The starting design is a 114-residue nanobody that sits across a loop and a neighbouring helix of its target, a SecDF P1 head subdomain domain-containing protein from Hyphomicrobiales. All structures and binding outcomes here are computed predictions, not measurements.

Target: MRLHFALAIGAWIGAATASVFADPLSLSVTKAQATIDPGTGLPVLNLELTPDSRTAFGVWTSDLVGKQITVSIDGIPVISPVVREPIRAGKLQISGDSSMKQLQDWAQRITEGQSKIAVDLKTD

Starting design: QVQLQESGGGLVQAGGSLRLSCAASGSSISRSLAGWYRQAPGKQREFVAISLRGSEDYAGSVKGRFTISRDNAKNTVYLQMNSLEPEDTAVYYCNVQKSARQYWGQGTQVTVSA

Backbone model:
Amino acid sequence: MRLHFALAIGAWIGAATASVFADPLSLSVTKAQATIDPGTGLPVLNLELTPDSRTAFGVWTSDLVGKQITVSIDGIPVISPVVREPIRAGKLQISGDSSMKQLQDWAQRITEGQSKIAVDLKTD
Amino acid sequence: QVQLQESGGGLVQAGGSLRLSCAASGSSISRSLAGWYRQAPGKQREFVAISLRGSEDYAGSVKGRFTISRDNAKNTVYLQMNSLEPEDTAVYYCNVQKSARQYWGQGTQVTVSA
Repeated sequence: MRLHFALAIGAWIGAATASVFADPLSLSVTKAQATIDPGTGLPVLNLELTPDSRTAFGVWTSDLVGKQITVSIDGIPVISPVVREPIRAGKLQISGDSSMKQLQDWAQRITEGQSKIAVDLKTD
Repeated sequence: QVQLQESGGGLVQAGGSLRLSCAASGSSISRSLAGWYRQAPGKQREFVAISLRGSEDYAGSVKGRFTISRDNAKNTVYLQMNSLEPEDTAVYYCNVQKSARQYWGQGTQVTVSA
């Protein structure tokens, strides 16, 4: 009587993460305001998206959790956050090394339609 | 550059169904945000549906009745419209955002009779 124990070799299917691809997305803004964040005391630029851009950004970010994106003003990268959850609230905050004056200039230019905001997947 | 051509509009009785198609040429739209908007005479264009990478969103007035879908092999976006109401009467436009630029079709008329 021979008993063969076949060891089930668990195949390590390396999770080949399918590359997530998306075209850059242009965002329209209803309100841009440079303020001091009360929690940090640092200058920030707060953006409220139009309803259409809010909806588009929510869908655009829906499968990007854990990915880094770049937010650009006039083609110039200004922040590159990691998406922690889909961004459905239609609000975006730009923080970092920018001075209050730089943020106020951006707020004015964005409000006047002089500056474009775009998001893209970071490819590093 | 992307060119978009809508089709599938027409006259339909209330409670009926239509399927709209948006065929894209010039570039692939498989990675691009695509959606449907509509404009009734004398009103502003309003959002209907959008899709990217299997995620979708809908205007509240069409949820449960309309379904956006894609056939990437045909470079085409669809809008299945069920349980149509007279309030759905409008010109329907396809929109694609590619390379941070928006592209629009010329529109297709949908008319829902009582």

Numbering is sequential along each chain, not by an antibody scheme. The binder's CDR1 and CDR3 loops meet the target loop from Phe21 to Ser26, while CDR2 lies along the helix bearing Thr55, Val59 and Asp63. Below, edited residues are always the binder's, and the residues they touch are the target's.

Trial 1. Arg53 touches Val20 and forms a salt bridge with Asp63, while Asp57 rests on Thr55. Would methionine in place of Arg53 and valine in place of Asp57 be an upgrade for binding?

Result: No, a predicted downgrade. Met53 lies against Val20, Phe21 and Ala22, and Val57 against Val59. These nonpolar contacts may not repay the lost salt bridge, though either edit could be responsible.

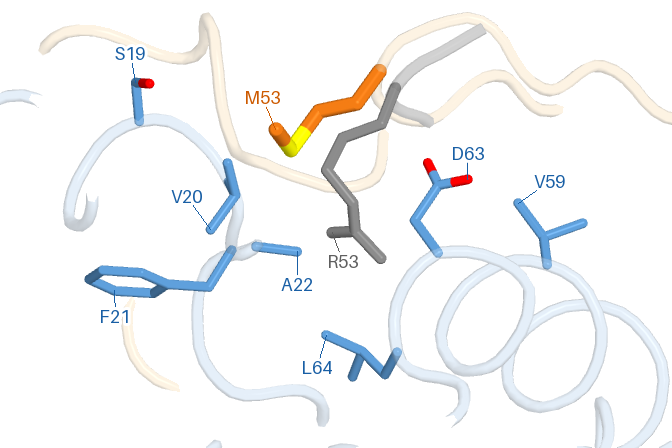
Methionine (orange) in place of Arg53 (gray), with target residues in blue, including Val20, Phe21 and Asp63. Only one of the repeated predictions is pictured each time, with dashes for its possible hydrogen bonds; some don't hold up in repeat predictions, and the text doesn't count them.

Trial 2. Leu52 rests on Trp60, and Ser99 grazes Asp23 and Pro24. True or false: glycine in place of Leu52 and asparagine in place of Ser99 would cost some binding.

Result: False; predicted binding improves, and both edits are kept. Neither new residue makes much contact, but the binder's Leu33 trades Val59 for Leu25 and Trp60. Removing a side chain may let Leu33 settle into this hydrophobic patch, although neither edit is tested alone.

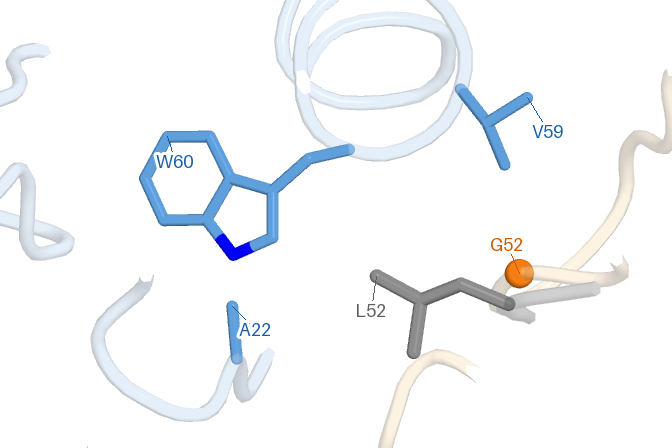
Glycine in place of Leu52, near target Val59 and Trp60.

Trial 3. Leu33 touches Leu25, Ala56 and Trp60. Is a variant with valine in place of Leu33 predicted to bind more strongly?

Result: No, it appears comparable to the best design so far, so leucine stays. Valine keeps those partners and adds Val59, suggesting that either aliphatic side chain suits the patch.

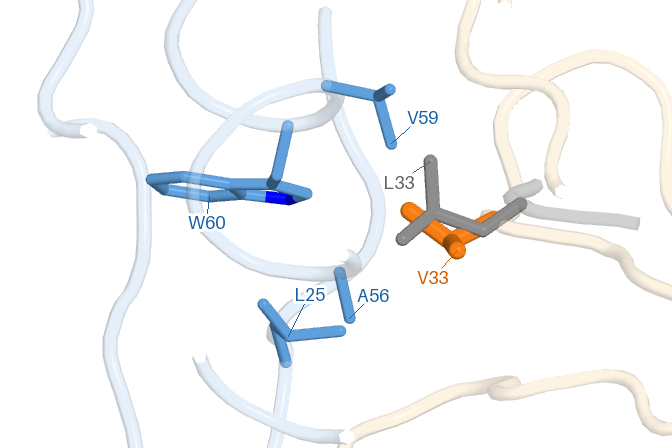
Valine in place of Leu33, with target Leu25, Ala56, Val59 and Trp60.

Trial 4. Ala34 has no steady target contact, and Gln97 leans on Leu25. Would you expect glycine in place of Ala34 and phenylalanine in place of Gln97 to help engagement?

Result: No, they are predicted to hinder it greatly. Phe97 reaches Leu25 and Ala56, and the binder's Tyr37 and Arg45 pick up target Asp52. These added contacts do not explain the loss.

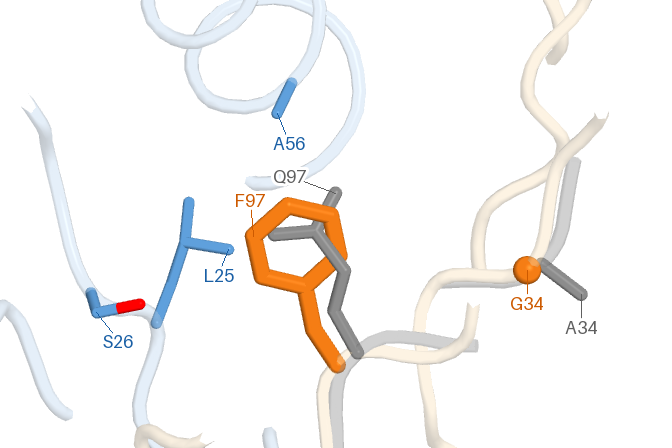
Phenylalanine in place of Gln97 and glycine in place of Ala34, with target Leu25 and Ala56.

Trial 5. Ile50 sits against Ala56, and Asn99 brushes Asp23 and Pro24. Is valine in place of Ile50, with glutamate in place of Asn99, a gain or a loss for binding?

Result: A large predicted loss. The binder shifts, Val50 meets Val59, and the binder's Arg53 loses contacts with Ala22, Trp60 and Asp63. Repulsion between glutamate and target Asp23 is one possible cause, the shorter valine another.

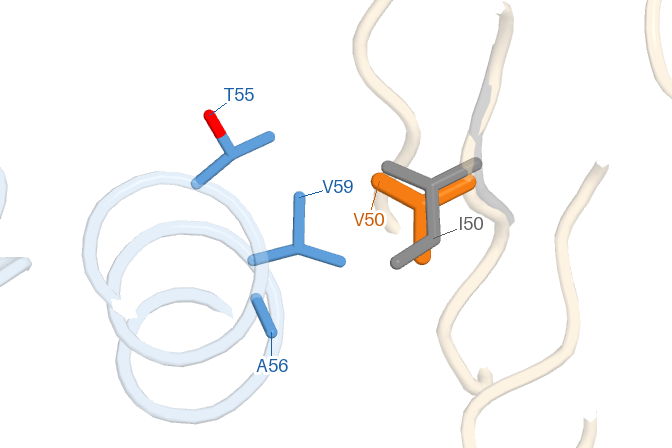
Valine in place of Ile50, beside target Thr55, Ala56 and Val59.

Trial 6. Ser55 hydrogen-bonds to Ser62. Suppose someone puts valine in place of Ser55. Would that be an upgrade?

Result: No, modelled binding is downgraded. Valine touches Val59 and Ser62 but has no hydroxyl for the hydrogen bond. A purely hydrophobic side chain probably suits this polar spot poorly.

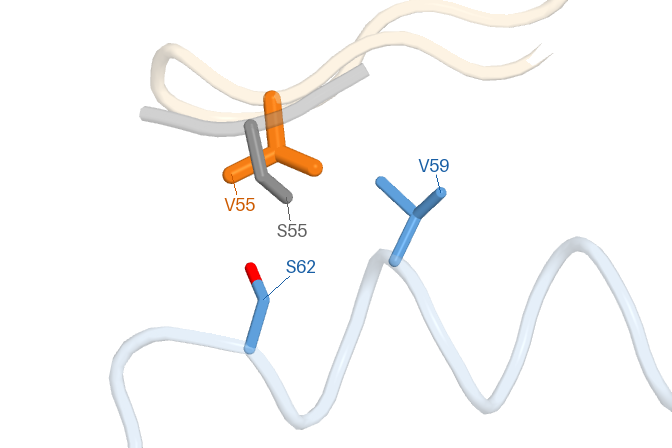
Valine in place of Ser55, beside target Val59 and Ser62.

Trial 7. Gly54 makes no lasting contact with the target. True or false: isoleucine in place of Gly54 would cost some binding.

Result: False; the design gains predicted binding, and the edit carries forward. The backbones of binder residues 53 to 55 now all hydrogen-bond to Asp63, while Arg53 gives up its earlier contacts. The binder's Arg31 also regains a backbone bond to Asp23, lost in trial 2. Replacing flexible glycine plausibly steadies CDR2 in a shape that cups the target's carboxylate.

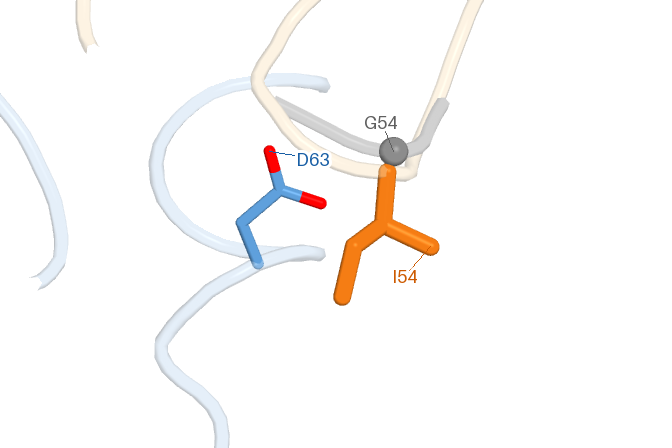
Isoleucine in place of Gly54, near target Asp63.

Trial 8. Leu33 nestles among Leu25, Ala56 and Trp60. Is a variant with tryptophan in place of Leu33 predicted to bind more strongly?

Result: No, it appears to bind far more weakly, and no reliable pose emerges. A space that accepts leucine or valine is probably too small for tryptophan's rings.

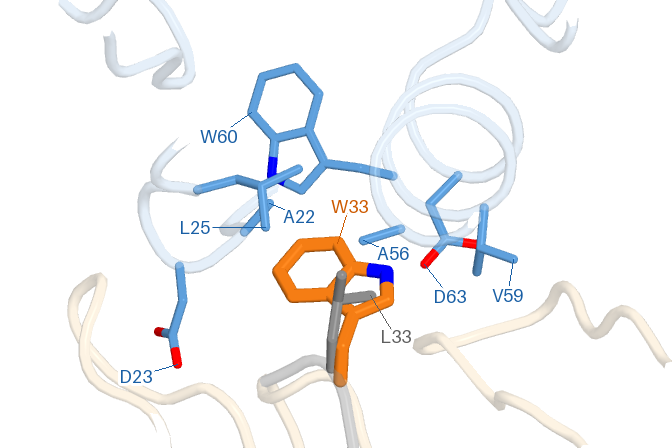
Tryptophan in place of Leu33, with target Leu25, Ala56 and Trp60.

Trial 9. Ser51 skims Val59, and Ser55 bonds to Asp63 through both backbone and side chain. Would you expect tryptophan in place of Ser51 and lysine in place of Ser55 to help engagement?

Result: No, predicted engagement suffers severely, and the binder cannot be placed with confidence. The bulky tryptophan may distort CDR2, but lysine's share is unknown.

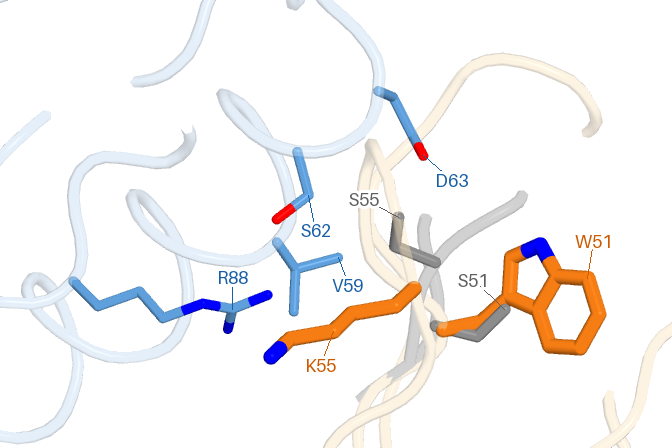
Lysine in place of Ser55 and tryptophan in place of Ser51, laid onto the earlier pose near target Val59, Ser62 and Asp63.

Trial 10. Arg31 touches Val20 and bonds backbone to backbone with Asp23, while Ile54's backbone bonds to Asp63. Is leucine in place of Arg31, with histidine in place of Ile54, a gain or a loss?

Result: Seemingly neither; the prediction is a wash, and neither edit is kept. Leu31 touches Ala22, and both backbone bonds survive, which may explain the tolerance.

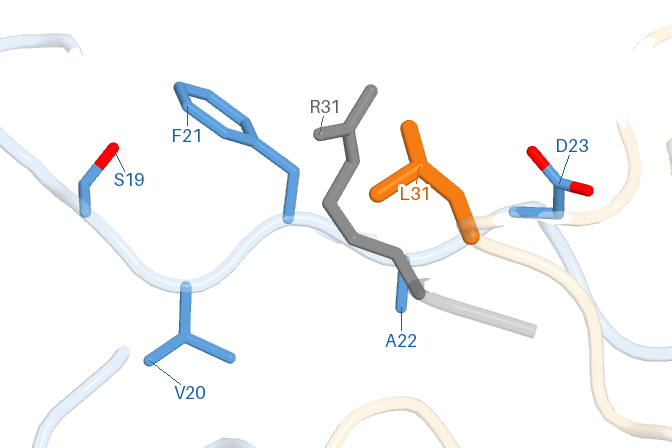
Leucine in place of Arg31, near target Val20, Ala22 and Asp23.

Trial 11. Glu56 grazes Val59, while Ala100 touches Pro24 and Ser26 and shares a backbone bond with Pro24. Would threonine in place of Glu56 and leucine in place of Ala100 be an upgrade?

Result: Yes, a predicted upgrade, and this becomes the best design so far. Thr56 remains marginal, while Leu100 loses the backbone bond but spreads across Pro24, Leu25 and Ser26. Broader hydrophobic cover may help, as may removing the glutamate's charge.

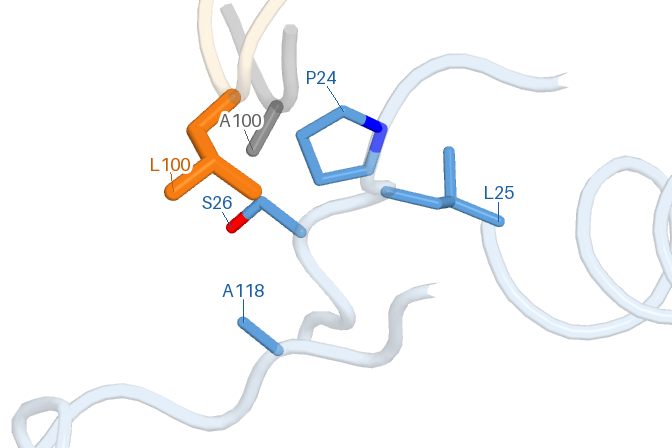
Leucine in place of Ala100, with target Pro24, Leu25 and Ser26.

Trial 12. Asp57 only just reaches Thr55, Val59 and Arg88. True or false: alanine in place of Asp57 would cost some binding.

Result: False; predicted binding is retained, though the edit is not adopted. Alanine still brushes Thr55 and Val59, so the position seems peripheral.

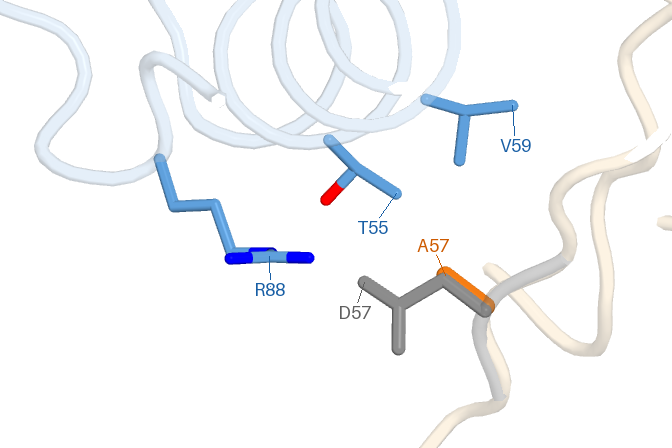
Alanine in place of Asp57, near target Thr55, Val59 and Arg88.

Trial 13. Arg31 now lies along Val20, Phe21 and Ala22, holding Asp23 by a backbone bond and a salt bridge. Ile50 touches Ala56 and Val59. Is a variant with asparagine in place of Arg31 and tyrosine in place of Ile50 predicted to bind more strongly?

Result: No, it appears weaker. Asn31 loses only the salt bridge, and Tyr50 keeps Ala56 but loses Val59. The ring may fit the helix poorly, though this trial cannot separate the edits.

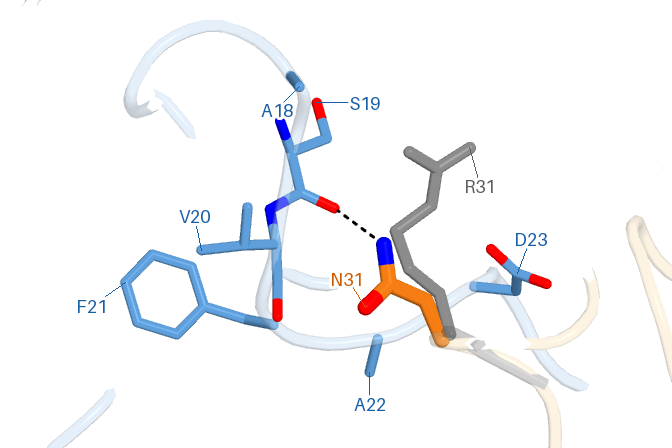
Asparagine in place of Arg31, beside target Val20 through Asp23.

Trial 14. Ser55 hydrogen-bonds to Asp63, and Asn99 skims Asp23 and Pro24. Would you expect leucine in place of Ser55 and glycine in place of Asn99 to help engagement?

Result: No, computed engagement falls sharply. Leu55 rests on Ser62 with no bond to Asp63, and Gly99 scarcely meets Pro24. This echoes the valine of trial 6, although glycine might also loosen CDR3.

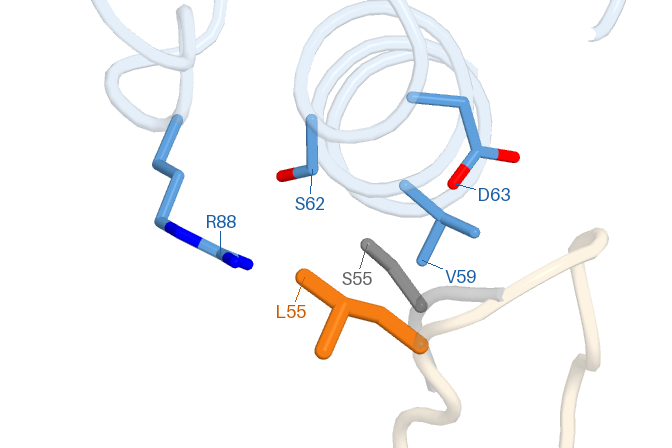
Leucine in place of Ser55, near target Ser62 and Asp63.

Trial 15. Ser55 offers Asp63 both its hydroxyl and its backbone. In your view, is glycine in place of Ser55 a gain or a loss?

Result: Neither, by the prediction, so serine stays. Glycine preserves the backbone bond, suggesting that the hydroxyl is dispensable.

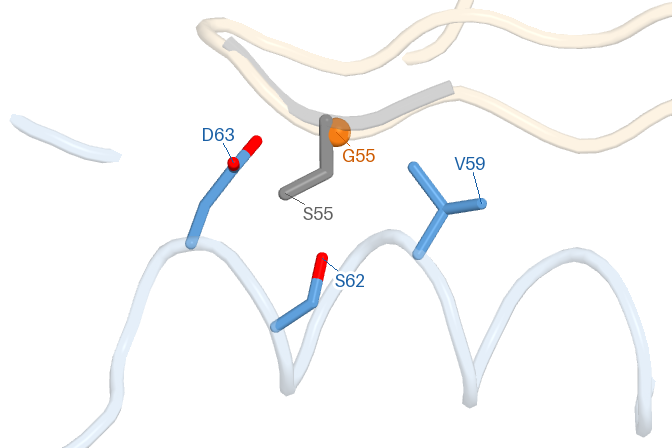
Glycine in place of Ser55, with target Val59, Ser62 and Asp63.

Trial 16. Gly52 lightly touches Val59 and Asp63, and Ser55 bonds to Asp63. Suppose someone puts alanine in place of Gly52 and arginine in place of Ser55. Would that be an upgrade?

Result: No, more of a wash in the model, and neither is kept. Ala52 presses on Val59 and Asp63, while Arg55 lies against Ser62 and Asp63 with its backbone bond intact. A long side chain seems acceptable when that bond survives.

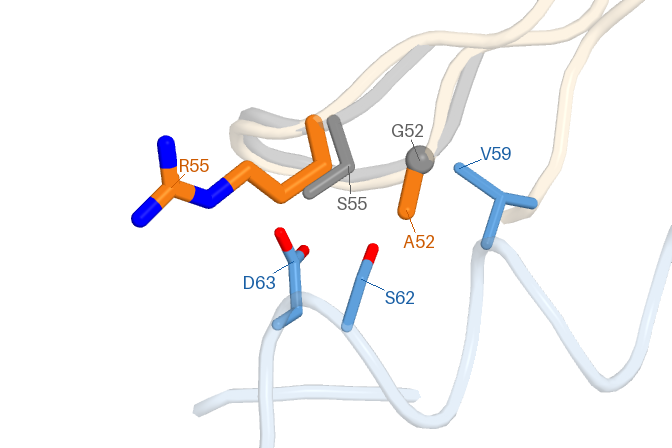
Arginine in place of Ser55 and alanine in place of Gly52, with target Val59, Ser62 and Asp63.

Trial 17. Arg31 spans Val20 to Asp23, where it forms its salt bridge, and Ser55 holds Asp63. True or false: asparagine in place of Arg31 and threonine in place of Ser55 would cost some binding.

Result: False; modelled binding holds level, and the best design so far stands. Asn31 keeps Phe21 and the backbone bond to Asp23. Threonine, valine's polar counterpart, keeps serine's bonds and adds Val59 and Ser62. The salt bridge looks expendable, which points toward tyrosine as the problem in trial 13.

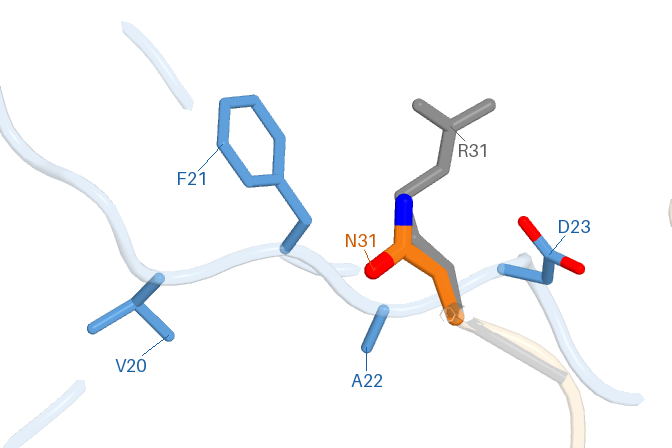
Asparagine in place of Arg31, near target Phe21 and Asp23.

Trial 18. Arg53 engages Asp63 through its backbone. Is a variant with phenylalanine in place of Arg53 predicted to bind more strongly?

Result: No, it appears comparable, and arginine stays. Phenylalanine keeps the bond and adds Val20. Unlike in trial 1, there is no salt bridge to lose, which may explain the tolerance.

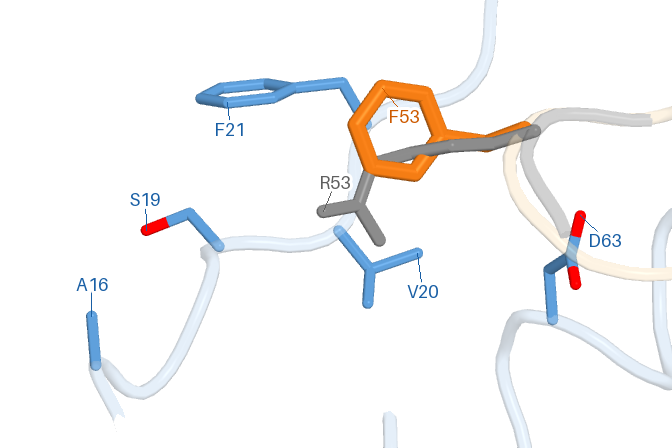
Phenylalanine in place of Arg53, near target Val20 and Asp63.

Trial 19. Arg31 runs along Val20 to Ala22 and pairs with Asp23, while Leu100 covers Pro24, Leu25 and Ser26. Would you expect aspartate in place of Arg31 and serine in place of Leu100 to help engagement?

Result: No, they are expected to hinder it. Asp31 keeps Phe21 and the backbone bond to Asp23, while Ser100 makes only a backbone bond to Pro24. Lost packing and a like charge near target Asp23 could both contribute.

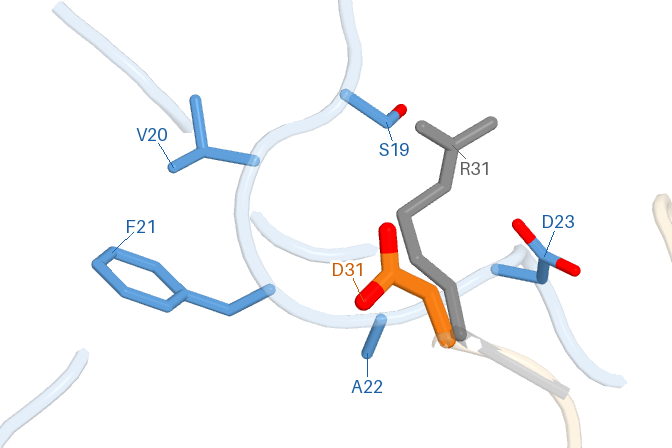
Aspartate in place of Arg31, beside target Val20 through Asp23.

The best design overall comes from trial 11 and carries Gly52, Ile54, Thr56, Asn99 and Leu100. It is predicted to bind far better than the start, with a confidently modelled interface.

Final design: QVQLQESGGGLVQAGGSLRLSCAASGSSISRSLAGWYRQAPGKQREFVAISGRISTDYAGSVKGRFTISRDNAKNTVYLQMNSLEPEDTAVYYCNVQKNLRQYWGQGTQVTVSA

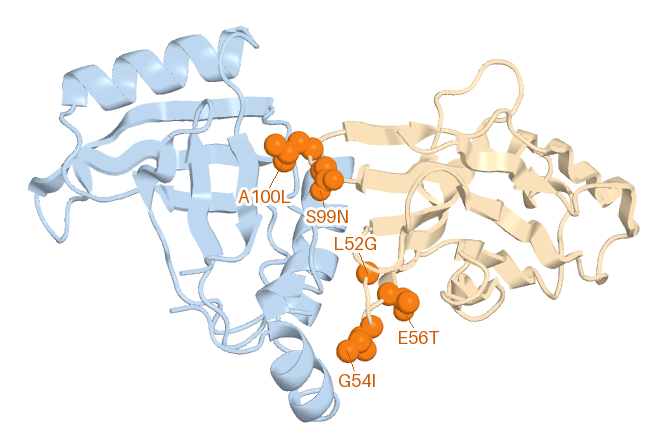
The final complex, with the target pale blue, the binder pale orange and changed side chains as orange spheres.

Against this target, the predictions favor a CDR2 whose backbone at positions 53 to 55 bonds to target Asp63. That goes with isoleucine or histidine rather than glycine at binder position 54, glycine or a polar residue at 55, and a small residue at 52. They also favor aliphatic packing: leucine or valine at 33 against target Leu25, Ala56 and Trp60, isoleucine at 50 against the helix, and probably leucine at 100 over the loop. Target Asp23 is held by the binder's Ser32, Lys98 and backbone at 31, where several side chains serve.

The predictions argue against tryptophan at binder position 33 and purely hydrophobic side chains at 55. Less certainly, because the edits come in pairs, they also disfavor aromatic rings at 50, 51 and 97, and acidic residues at 31 or 99, close to target Asp23.